Client: The target is the DUF3347 domain-containing protein from unclassified Bacteriovorax.
Target sequence: MKKYLVLVILACNFVFSTAAKERLALTKKVQTEVINALKVNEDLHASFFSYDGKNVELFAKKLNKSISNISDKKLAKLLKFAQGKLSDIKSSNDKDVNGQNYHIVSMALIHIINTYNVGPGYNAYSCPMVKKKWVQNSTKDSKVNNPYAAMMPHCGSKDSKF
Starting binder, 81 residues: MRRRRASASSREEAALERFRRQTVQDFASLNRRNGSDGSASAAADVSMDEEIAAMIKDMDLDSLRFWYRALIQEQRERRAA

This is the structural model for those sequences.
């Protein structure tokens, strides 16, 4: 009994640090390349609102190309799987198929904005009703703009505070 | 000293390789474009799997852990729905 009490006390002394680590610096060049891709992602995000599969495919291709311009090798390797999912976004697909692929792409973008300093404004968002994530620039629009739920276009919450 | 290091390194290497292999299978499943009539070339399927495996093998461990956790989280959320 005493051994278990000591182990519990030691486990309680592992304070889960909720302090957000400072985001890692990028060179100015790489930061600009990432921000340019995030700007193109704003267009892809918006293309889901008045859903048109041709526009969704168009901006998925543009985002894919802008990601190819990112010169940092570590980021390029991280994003290669996301580029494959962007290539699977097609006007012939059902909206939910394109939305699922966009969710996977968004998880990679969220990982980047949480890990690296890409400036203020880009934040992670999620909606528990659709169980999907996306990125918005909070400084450009204060509303939550859910790209997946046409019937609940403002469902969600901001998950980061950059 | 050398046997101790080699054993720990060998165990870690085997665990990492198993994790990479499982991740390749899961990524290939998610990335596979499966709309063909089942006569879709088996060579094309093998080529896609090889491309994904090469991509994942070249990932650093942090990126691979991120993608594996993202896949597992997605599968859990789908089951909970």
């Amino acid at each position: 009994m005493k051994k278990y009490l000591v182990l519990v006390i030691l486990a309680c002394n592992f304070v889960f640090s909720t302090a957000a680590k400072e985001r890692l610096a990028l060179t100015k060049k790489v930061q600009t390349e990432v921000i340019n891709a995030l700007k193109v992602n704003e267009d892809l995000h918006a293309s889901f609102f008045s859903y048109d599969g041709k526009n969704v495919e168009l901006f998925a291709k543009k985002l894919n190309k802008s990601i190819s311009n990112i010169s940092d090798k570590k980021l390029a390797k991280l994003l290669k799987f996301a580029q494959g999912k962007l290539s699977d976004i097609k006007s012939s697909n059902d909206k939910d198929v394109n939305g699922q692929n966009y969710h996977i792409v968004s998880m990679a973008l969220i990982h980047i904005i949480n890990t690296y300093n890409v400036g203020p404004g880009y934040n992670a968002y999620s909606c528990p009703m659709v169980k999907k994530k996306w990125v918005q620039n909070s400084t450009k629009d204060s509303k939550v703009n859910n790209p997946y739920a046409a019937m609940m276009p403002h469902c969600g919450s901001k998950d980061s505070k950059f | 000293m050398r046997r101790r290091r080699a054993s720990a390194s060998s165990r870690e290497e085997a665990a990492l390789e198993r994790f990479r292999r499982q991740t390749v299978q899961d990524f290939a499943s998610l990335n596979r474009r499966n709309g063909s009539d089942g006569s879709a070339s088996a060579a094309a399927d093998v080529s896609m799997d090889e491309e994904i495996a090469a991509m994942i093998k070249d990932m650093d461990l942090d990126s691979l852990r991120f993608w594996y956790r993202a896949l597992i989280q997605e599968q859990r959320e789908r089951r909970a729905a």
Every structure here, and every gain, loss or tie, is a computer estimate rather than a measurement, so whether any design really binds is unknown.

Client: The starting design is the first baseline. Will the target be bound less tightly after L71F, a replacement in the binder's helix 3?

Consultant: No, about equally tightly, by prediction, so the starting design remains the baseline. Leu71 gives way to a larger, aromatic side chain, but neither version is placed on the target with any confidence. There are no dependable contacts to explain the tie.

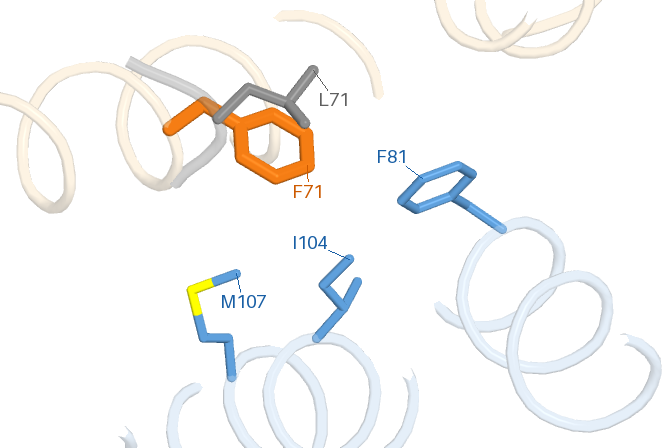
Close-up of L71F, with the old side chain in gray, the new one in orange and the target's Phe81, Ile104 and Met107 in blue. Only one of the repeated predictions is pictured each time, with dashes for its possible hydrogen bonds; the description keeps to bonds found in a majority of the models.

Client: Explain what G38R and W67Y, made together, do to the binding of the binder. Gly38 is in a loop and Trp67 in helix 3.

Consultant: They are predicted to impair it, and the baseline stays. One replacement puts a long, charged side chain where there was none; the other swaps a large aromatic ring system for a smaller one with a hydroxyl. The model offers no trustworthy pose before or after, so the loss can't be assigned to either.

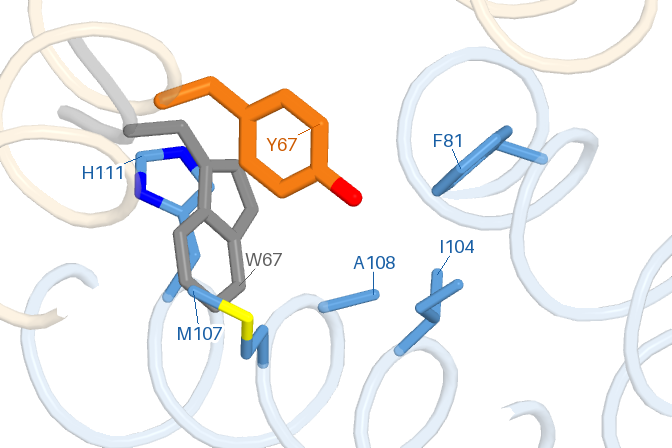
Close-up of W67Y, with the target's Phe81, Ile104, Met107, Ala108 and His111 drawn.

Client: Hypothetically, would L30E in helix 1 plus D58N in helix 2 make this binder worse at binding the target, or better?

Consultant: Worse, according to the prediction, and neither is carried forward. L30E puts a negative charge in place of a greasy side chain, while D58N removes a negative charge and keeps the size similar. Without a reliable interface on either side of the comparison, the two effects stay tangled.

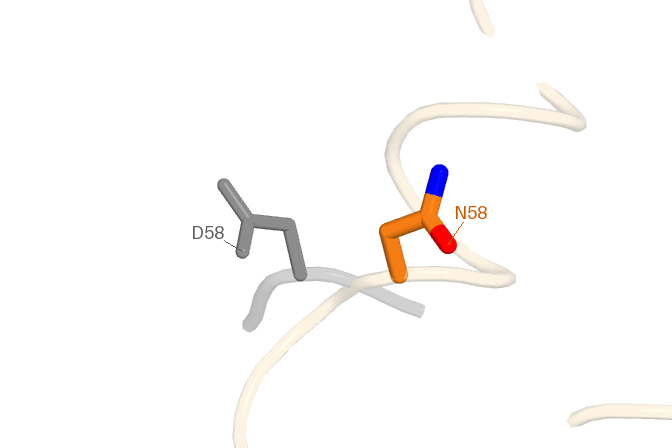
Close-up of D58N, with no target residue near enough to be drawn.

Client: Does the F66Y variant bind the target more tightly than the baseline does? Phe66 is in the binder's helix 3.

Consultant: No, less tightly, the model predicts, and Phe66 is kept. This is a single replacement, so the loss belongs to it: one hydroxyl added to an aromatic ring. That extra polarity may be unwelcome here, but the contacts are too uncertain to show how.

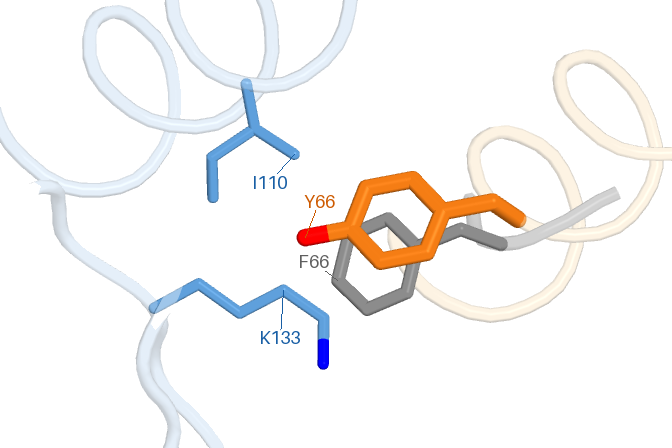
Close-up of F66Y, with the target's Ile110 and Lys133 drawn.

Client: Are L30A and R33Q, both in helix 1, expected to increase the affinity of the binder for the target?

Consultant: No; a decrease is expected, and the baseline is unchanged. L30A trims a greasy side chain to a stub, and R33Q removes a positive charge. Leu30 has now been replaced in two losing variants, each time with a partner, so suspicion falls on it without proof. No settled pose helps to decide.

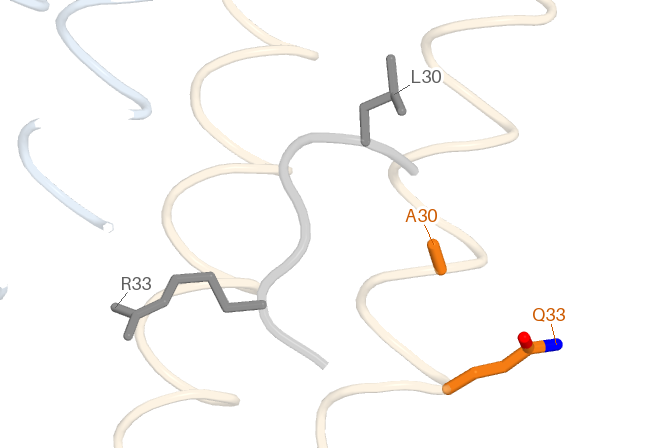
Close-up of R33Q and L30A, with no target residue near enough to be drawn.

Client: Will the target be bound less tightly after E74A, in helix 3?

Consultant: Yes, less tightly, by prediction, so Glu74 stays. The replacement removes a negative charge and most of the side chain. Many lysines on the target could make that charge useful, but this is only a guess, since no confident contact is seen for either residue.

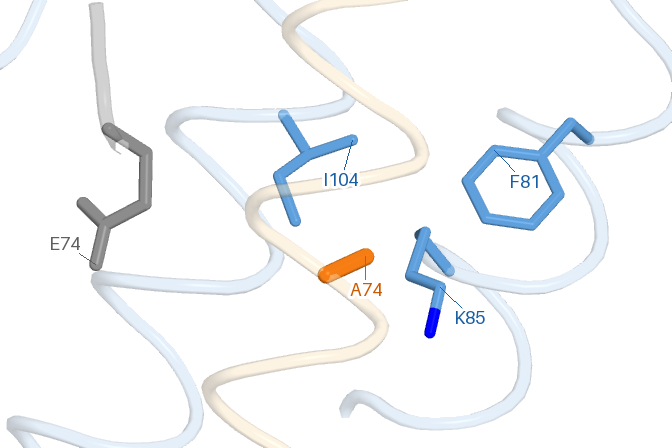
Close-up of E74A, with the target's Phe81, Lys85 and Ile104 drawn.

Client: Explain what F27Y in helix 1 and E51R in helix 2, made together, do to binding.

Consultant: They are predicted to enhance it by a large margin, and both are carried into a new baseline. The binder now has a confident modelled pose. Tyr27 lies against the target's Phe81 and hydrogen-bonds to its Lys85; Arg51 forms a salt bridge with the target's Asp88. A plausible reason is that each new side chain brings a polar or charged partner for the target, though the two gains can't be separated.

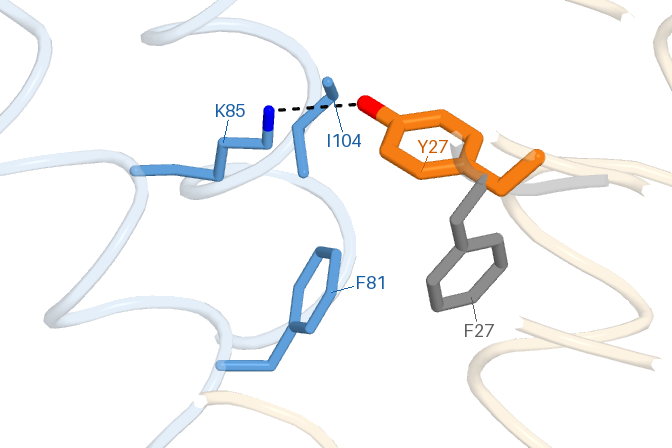
Close-up of F27Y, with the target's Phe81, Lys85 and Ile104 drawn.

Client: Hypothetically, would Y27R in helix 1 with R78N in helix 3 make the binder worse or better?

Consultant: Far worse, in the prediction, and the baseline keeps Tyr27 and Arg78. The confident pose disappears. Before the change, Tyr27 covers the target's Phe81 and bonds to Lys85, whereas Arg78 has only a glancing contact with the target's Lys131. Arginine at 27 would bring positive charge toward a lysine, which probably hurts, but R78N may contribute too.

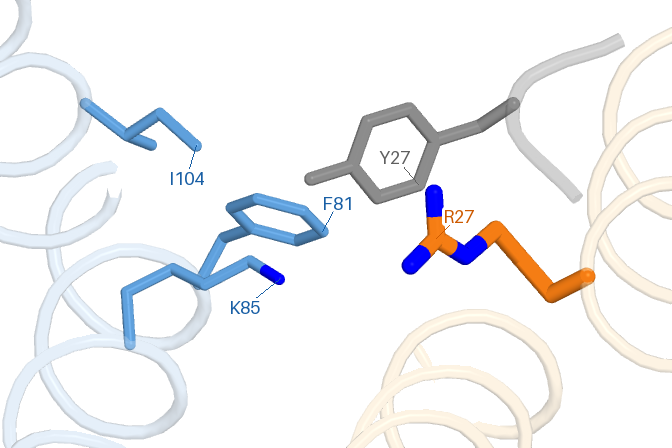
Close-up of Y27R, with the target's Phe81, Lys85 and Ile104 drawn.

Client: Does the variant with L71F and R78A, both in helix 3, bind more tightly than the baseline?

Consultant: No, far less tightly, as modelled, and neither replacement is kept. In the baseline Leu71 nestles against the target's Phe81 and Ile104, and Arg78 grazes Lys131. The variant loses its dependable pose. Phenylalanine may be too bulky for Leu71's place, but R78A comes with it. L71F alone made little difference to the starting design, which had no confident interface to disturb.

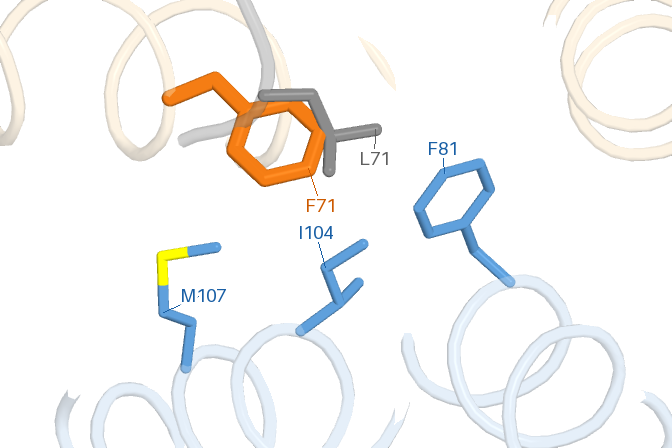
Close-up of L71F, with the target's Phe81, Ile104 and Met107 drawn.

Client: Are S63A and E77V, also in helix 3, expected to increase affinity?

Consultant: Yes, an increase is expected, a plain one, and both join the baseline. Ala63 rests against the target's Leu78 just as Ser63 did, perhaps more comfortably because it is nonpolar. Position 77 has no steady contact with the target before or after. Elsewhere, the side chain of the binder's Arg51 gains a hydrogen bond to the backbone of the target's Gly84. Which replacement matters more is not resolved.

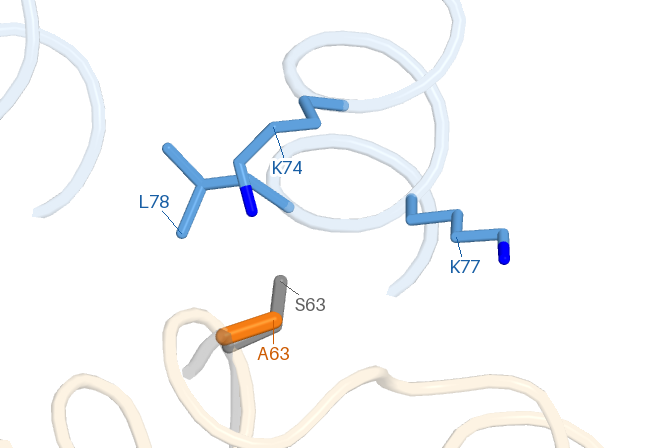
Close-up of S63A, with the target's Lys74, Lys77 and Leu78 drawn.

Client: Will the target be bound less tightly after W67Y alone, now that there is a confident interface?

Consultant: Yes, far less tightly, the model predicts, and Trp67 stays. Its side chain hydrogen-bonds to the backbone of the target's Leu78 and covers Phe81, Ala82, Ile104 and Ala108. With tyrosine, the confident pose is gone. The smaller ring probably can't cover so much greasy surface. Here W67Y is the only change, so the loss is its own.

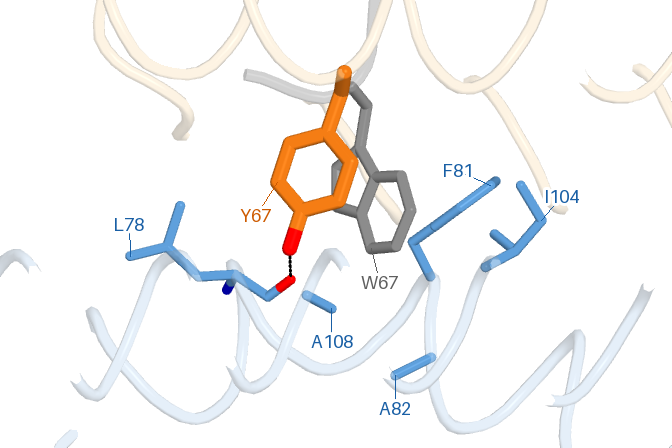
Close-up of W67Y, with the target's Leu78, Phe81, Ala82, Ile104 and Ala108 drawn.

Client: Explain what L71I and E74M, both in helix 3, do to binding.

Consultant: Together they are predicted to impair it severely, so the baseline is unchanged. Leu71 starts out against the target's Phe81 and Ile104; Glu74 only skims Lys133. Afterwards no contact is reliable. Isoleucine is as greasy as leucine but branches differently, so shape may matter at 71. E74M also discards a negative charge, and the variant doesn't separate the two.

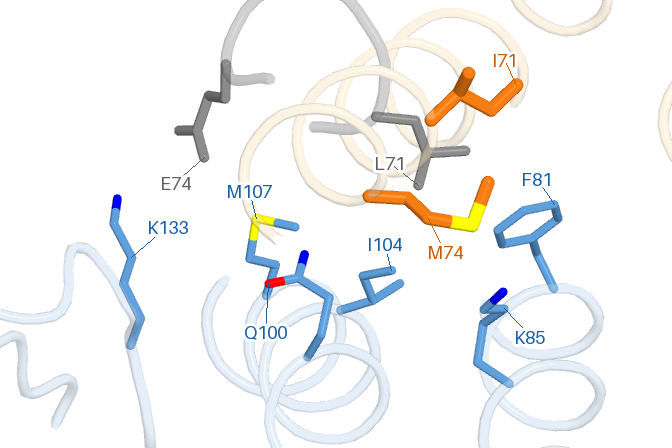
Close-up of E74M and L71I, with the target's Phe81, Lys85, Gln100, Ile104, Met107 and Lys133 drawn.

Client: Hypothetically, would F66W in helix 3 and A81L in the loop at the C-terminal end make the binder worse or better?

Consultant: Far worse, by prediction, and both are dropped. Phe66 sits against the target's Leu78, Met107, Ala108 and His111, while Ala81 has no steady contact. The variant has no confident pose. Tryptophan may simply be too large for the space Phe66 fills, though A81L can't be cleared of blame.

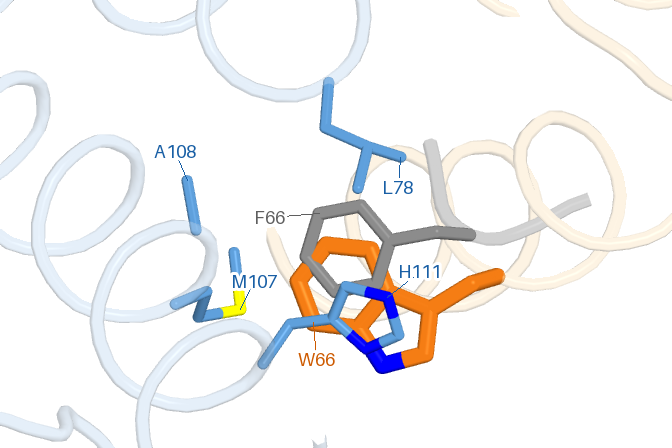
Close-up of F66W, with the target's Leu78, Met107, Ala108 and His111 drawn.

Client: Does the I52D variant, changed in helix 2, bind more tightly than the baseline?

Consultant: Yes, more tightly, according to the model, and Asp52 enters the baseline. Ile52 has no steady contact with the target; Asp52 forms a salt bridge with the target's Lys85 and also touches Phe81. Opposite charges meeting is the likely reason. Nearby, the binder's Met48 now packs against Asp88 and Arg51 against Gly84. Arg51 also comes close to Lys85, a like-charge pairing that the gain evidently outweighs.

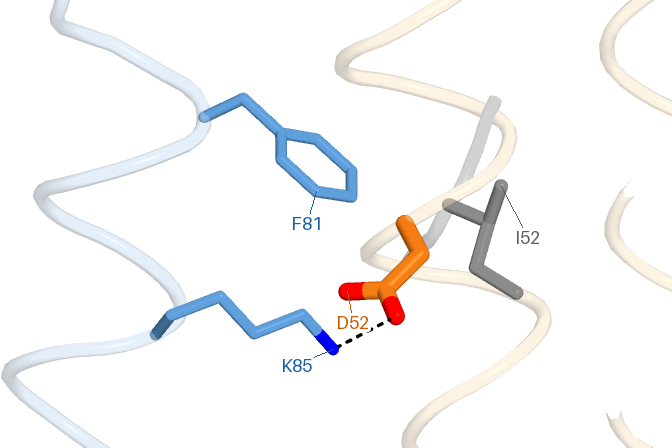
Close-up of I52D, with the target's Phe81 and Lys85 drawn.

Client: Are Q22K in helix 1 and D62E in helix 3 expected to increase affinity?

Consultant: No; essentially no change is expected, and the baseline keeps Gln22 and Asp62. Position 22 makes no steady contact either way. Asp62 has a salt bridge with the target's Lys74, and Glu62 preserves it while adding a hydrogen bond to Tyr116. Keeping the negative charge probably explains why so little changes.

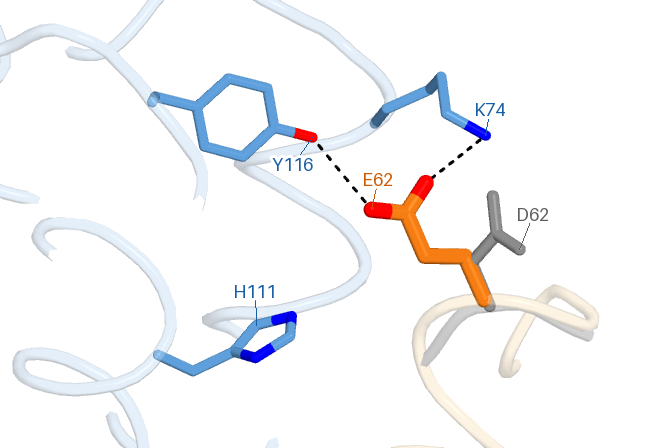
Close-up of D62E, with the target's Lys74, His111 and Tyr116 drawn.

Client: Will the target be bound less tightly if D62E is combined with W67Y?

Consultant: Yes, far less tightly, in the prediction, and neither is adopted. Glu62 keeps its salt bridge with the target's Lys74 and reaches Leu78 and His111. Tyr67 keeps most of tryptophan's contacts too, with its side chain hydrogen-bonding to the backbones of Leu78 and Ala82. The visible losses lie elsewhere: the binder's Tyr27 leaves Phe81, and Asp58 loses both its salt bridge and its backbone hydrogen bond to Lys77. Since W67Y alone is also very costly, it is the likelier culprit.

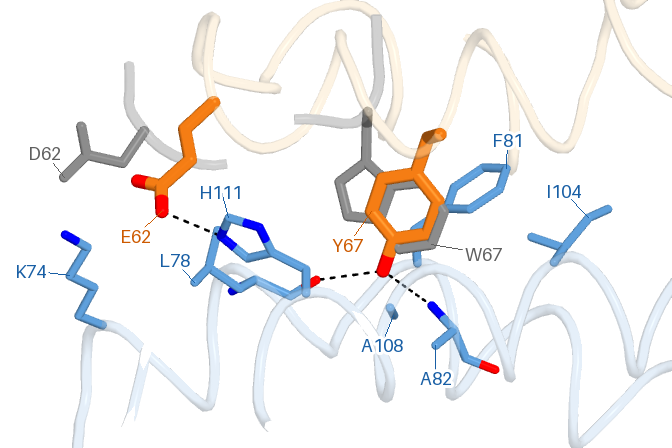
Close-up of W67Y and D62E, with the target's Lys74, Leu78, Phe81, Ala82, Ile104, Ala108 and His111 drawn.

Client: Explain what G38R in the loop and L64A in helix 3 do to binding.

Consultant: They are predicted to impair it, and the baseline stands. None of the four side chains involved has a steady contact with the target, so the interface doesn't explain the loss. One possibility is that L64A weakens the binder's own packing, but that is unconfirmed.

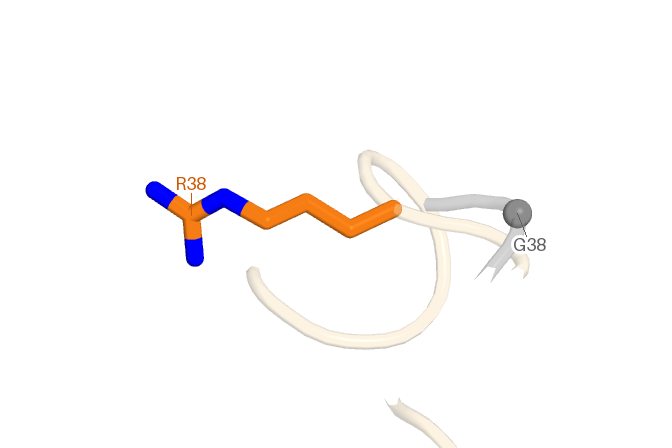
Close-up of G38R, with no target residue near enough to be drawn.

Client: Hypothetically, would I56V in helix 2 and A70L in helix 3 make the binder worse or better?

Consultant: Far worse, the model predicts, and both are left out. Val56, one carbon shorter than isoleucine, only brushes the target's Phe81, where Ile56 packs firmly. Leu70 still rests on Met107, as Ala70 did, but the binder's Phe66 loses its own contact with Met107. Met48 also leaves Asp88, and Asp58 loses its salt bridge with Lys77. The shorter side chain at 56 and the bulkier one at 70 may both disturb the fit; their shares are unknown.

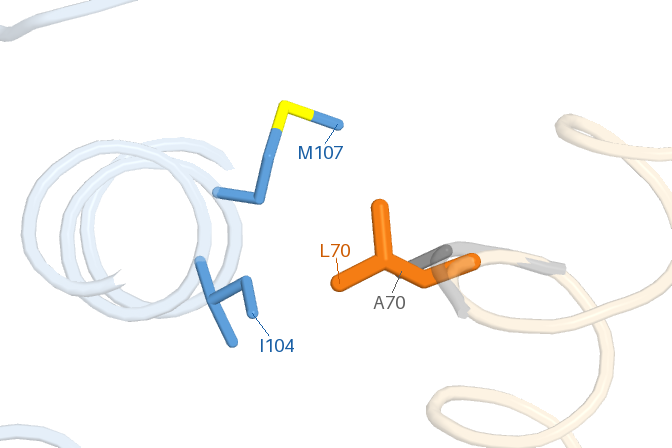
Close-up of A70L, with the target's Ile104 and Met107 drawn.

Client: Which design is the best overall, and how does it compare with the start?

Consultant: The best is the baseline as it now stands, carrying F27Y, E51R, S63A, E77V and I52D. It is predicted to bind far better than the starting design, through a confidently modelled interface.
Best design: MRRRRASASSREEAALERFRRQTVQDYASLNRRNGSDGSASAAADVSMDERDAAMIKDMDLDALRFWYRALIQEQRVRRAA

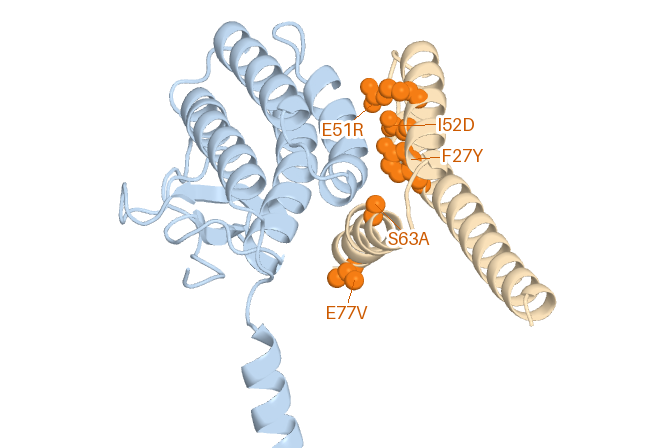
The whole final complex, with the target in pale blue, the binder in pale orange and the side chains that differ from the start as orange spheres.

Client: So what does this target want from a binder?

Consultant: The predictions favor a greasy core with charges matched around it. The core faces the target's Leu78, Phe81, Ile104, Met107 and Ala108. Trp67 is its best-supported position: tyrosine there is very costly even alone. Phe66 should stay a plain phenylalanine, since tyrosine loses, and tryptophan loses heavily in a paired variant. Leucine at 71 and isoleucine at 56 look preferable to the close relatives tried, and small residues suit 63 and 70, but the evidence against alternatives at 71, 56 and 70 comes from paired changes.

For the charges, the target's lysines call for acidic partners. Asp52 for Lys85 is the clearest case, tested alone. Asp62 serves Lys74, and glutamate seems an acceptable substitute. Asp58 serves Lys77, and Asp60 also pairs with Lys74. The target's Asp88 wants the opposite, a positive side chain such as Arg51. Tyr27 suits both Phe81 and Lys85 by offering a ring and a polar group.

What the predictions advise against is arginine at 27, shrinking Trp67, adding bulk or polarity at 66, and removing Glu74, whose loss hurts for reasons the contacts don't settle. Leu30 and Gly38 also deserve caution: every variant that changes them does worse, though always with a partner change and without a contact to explain it.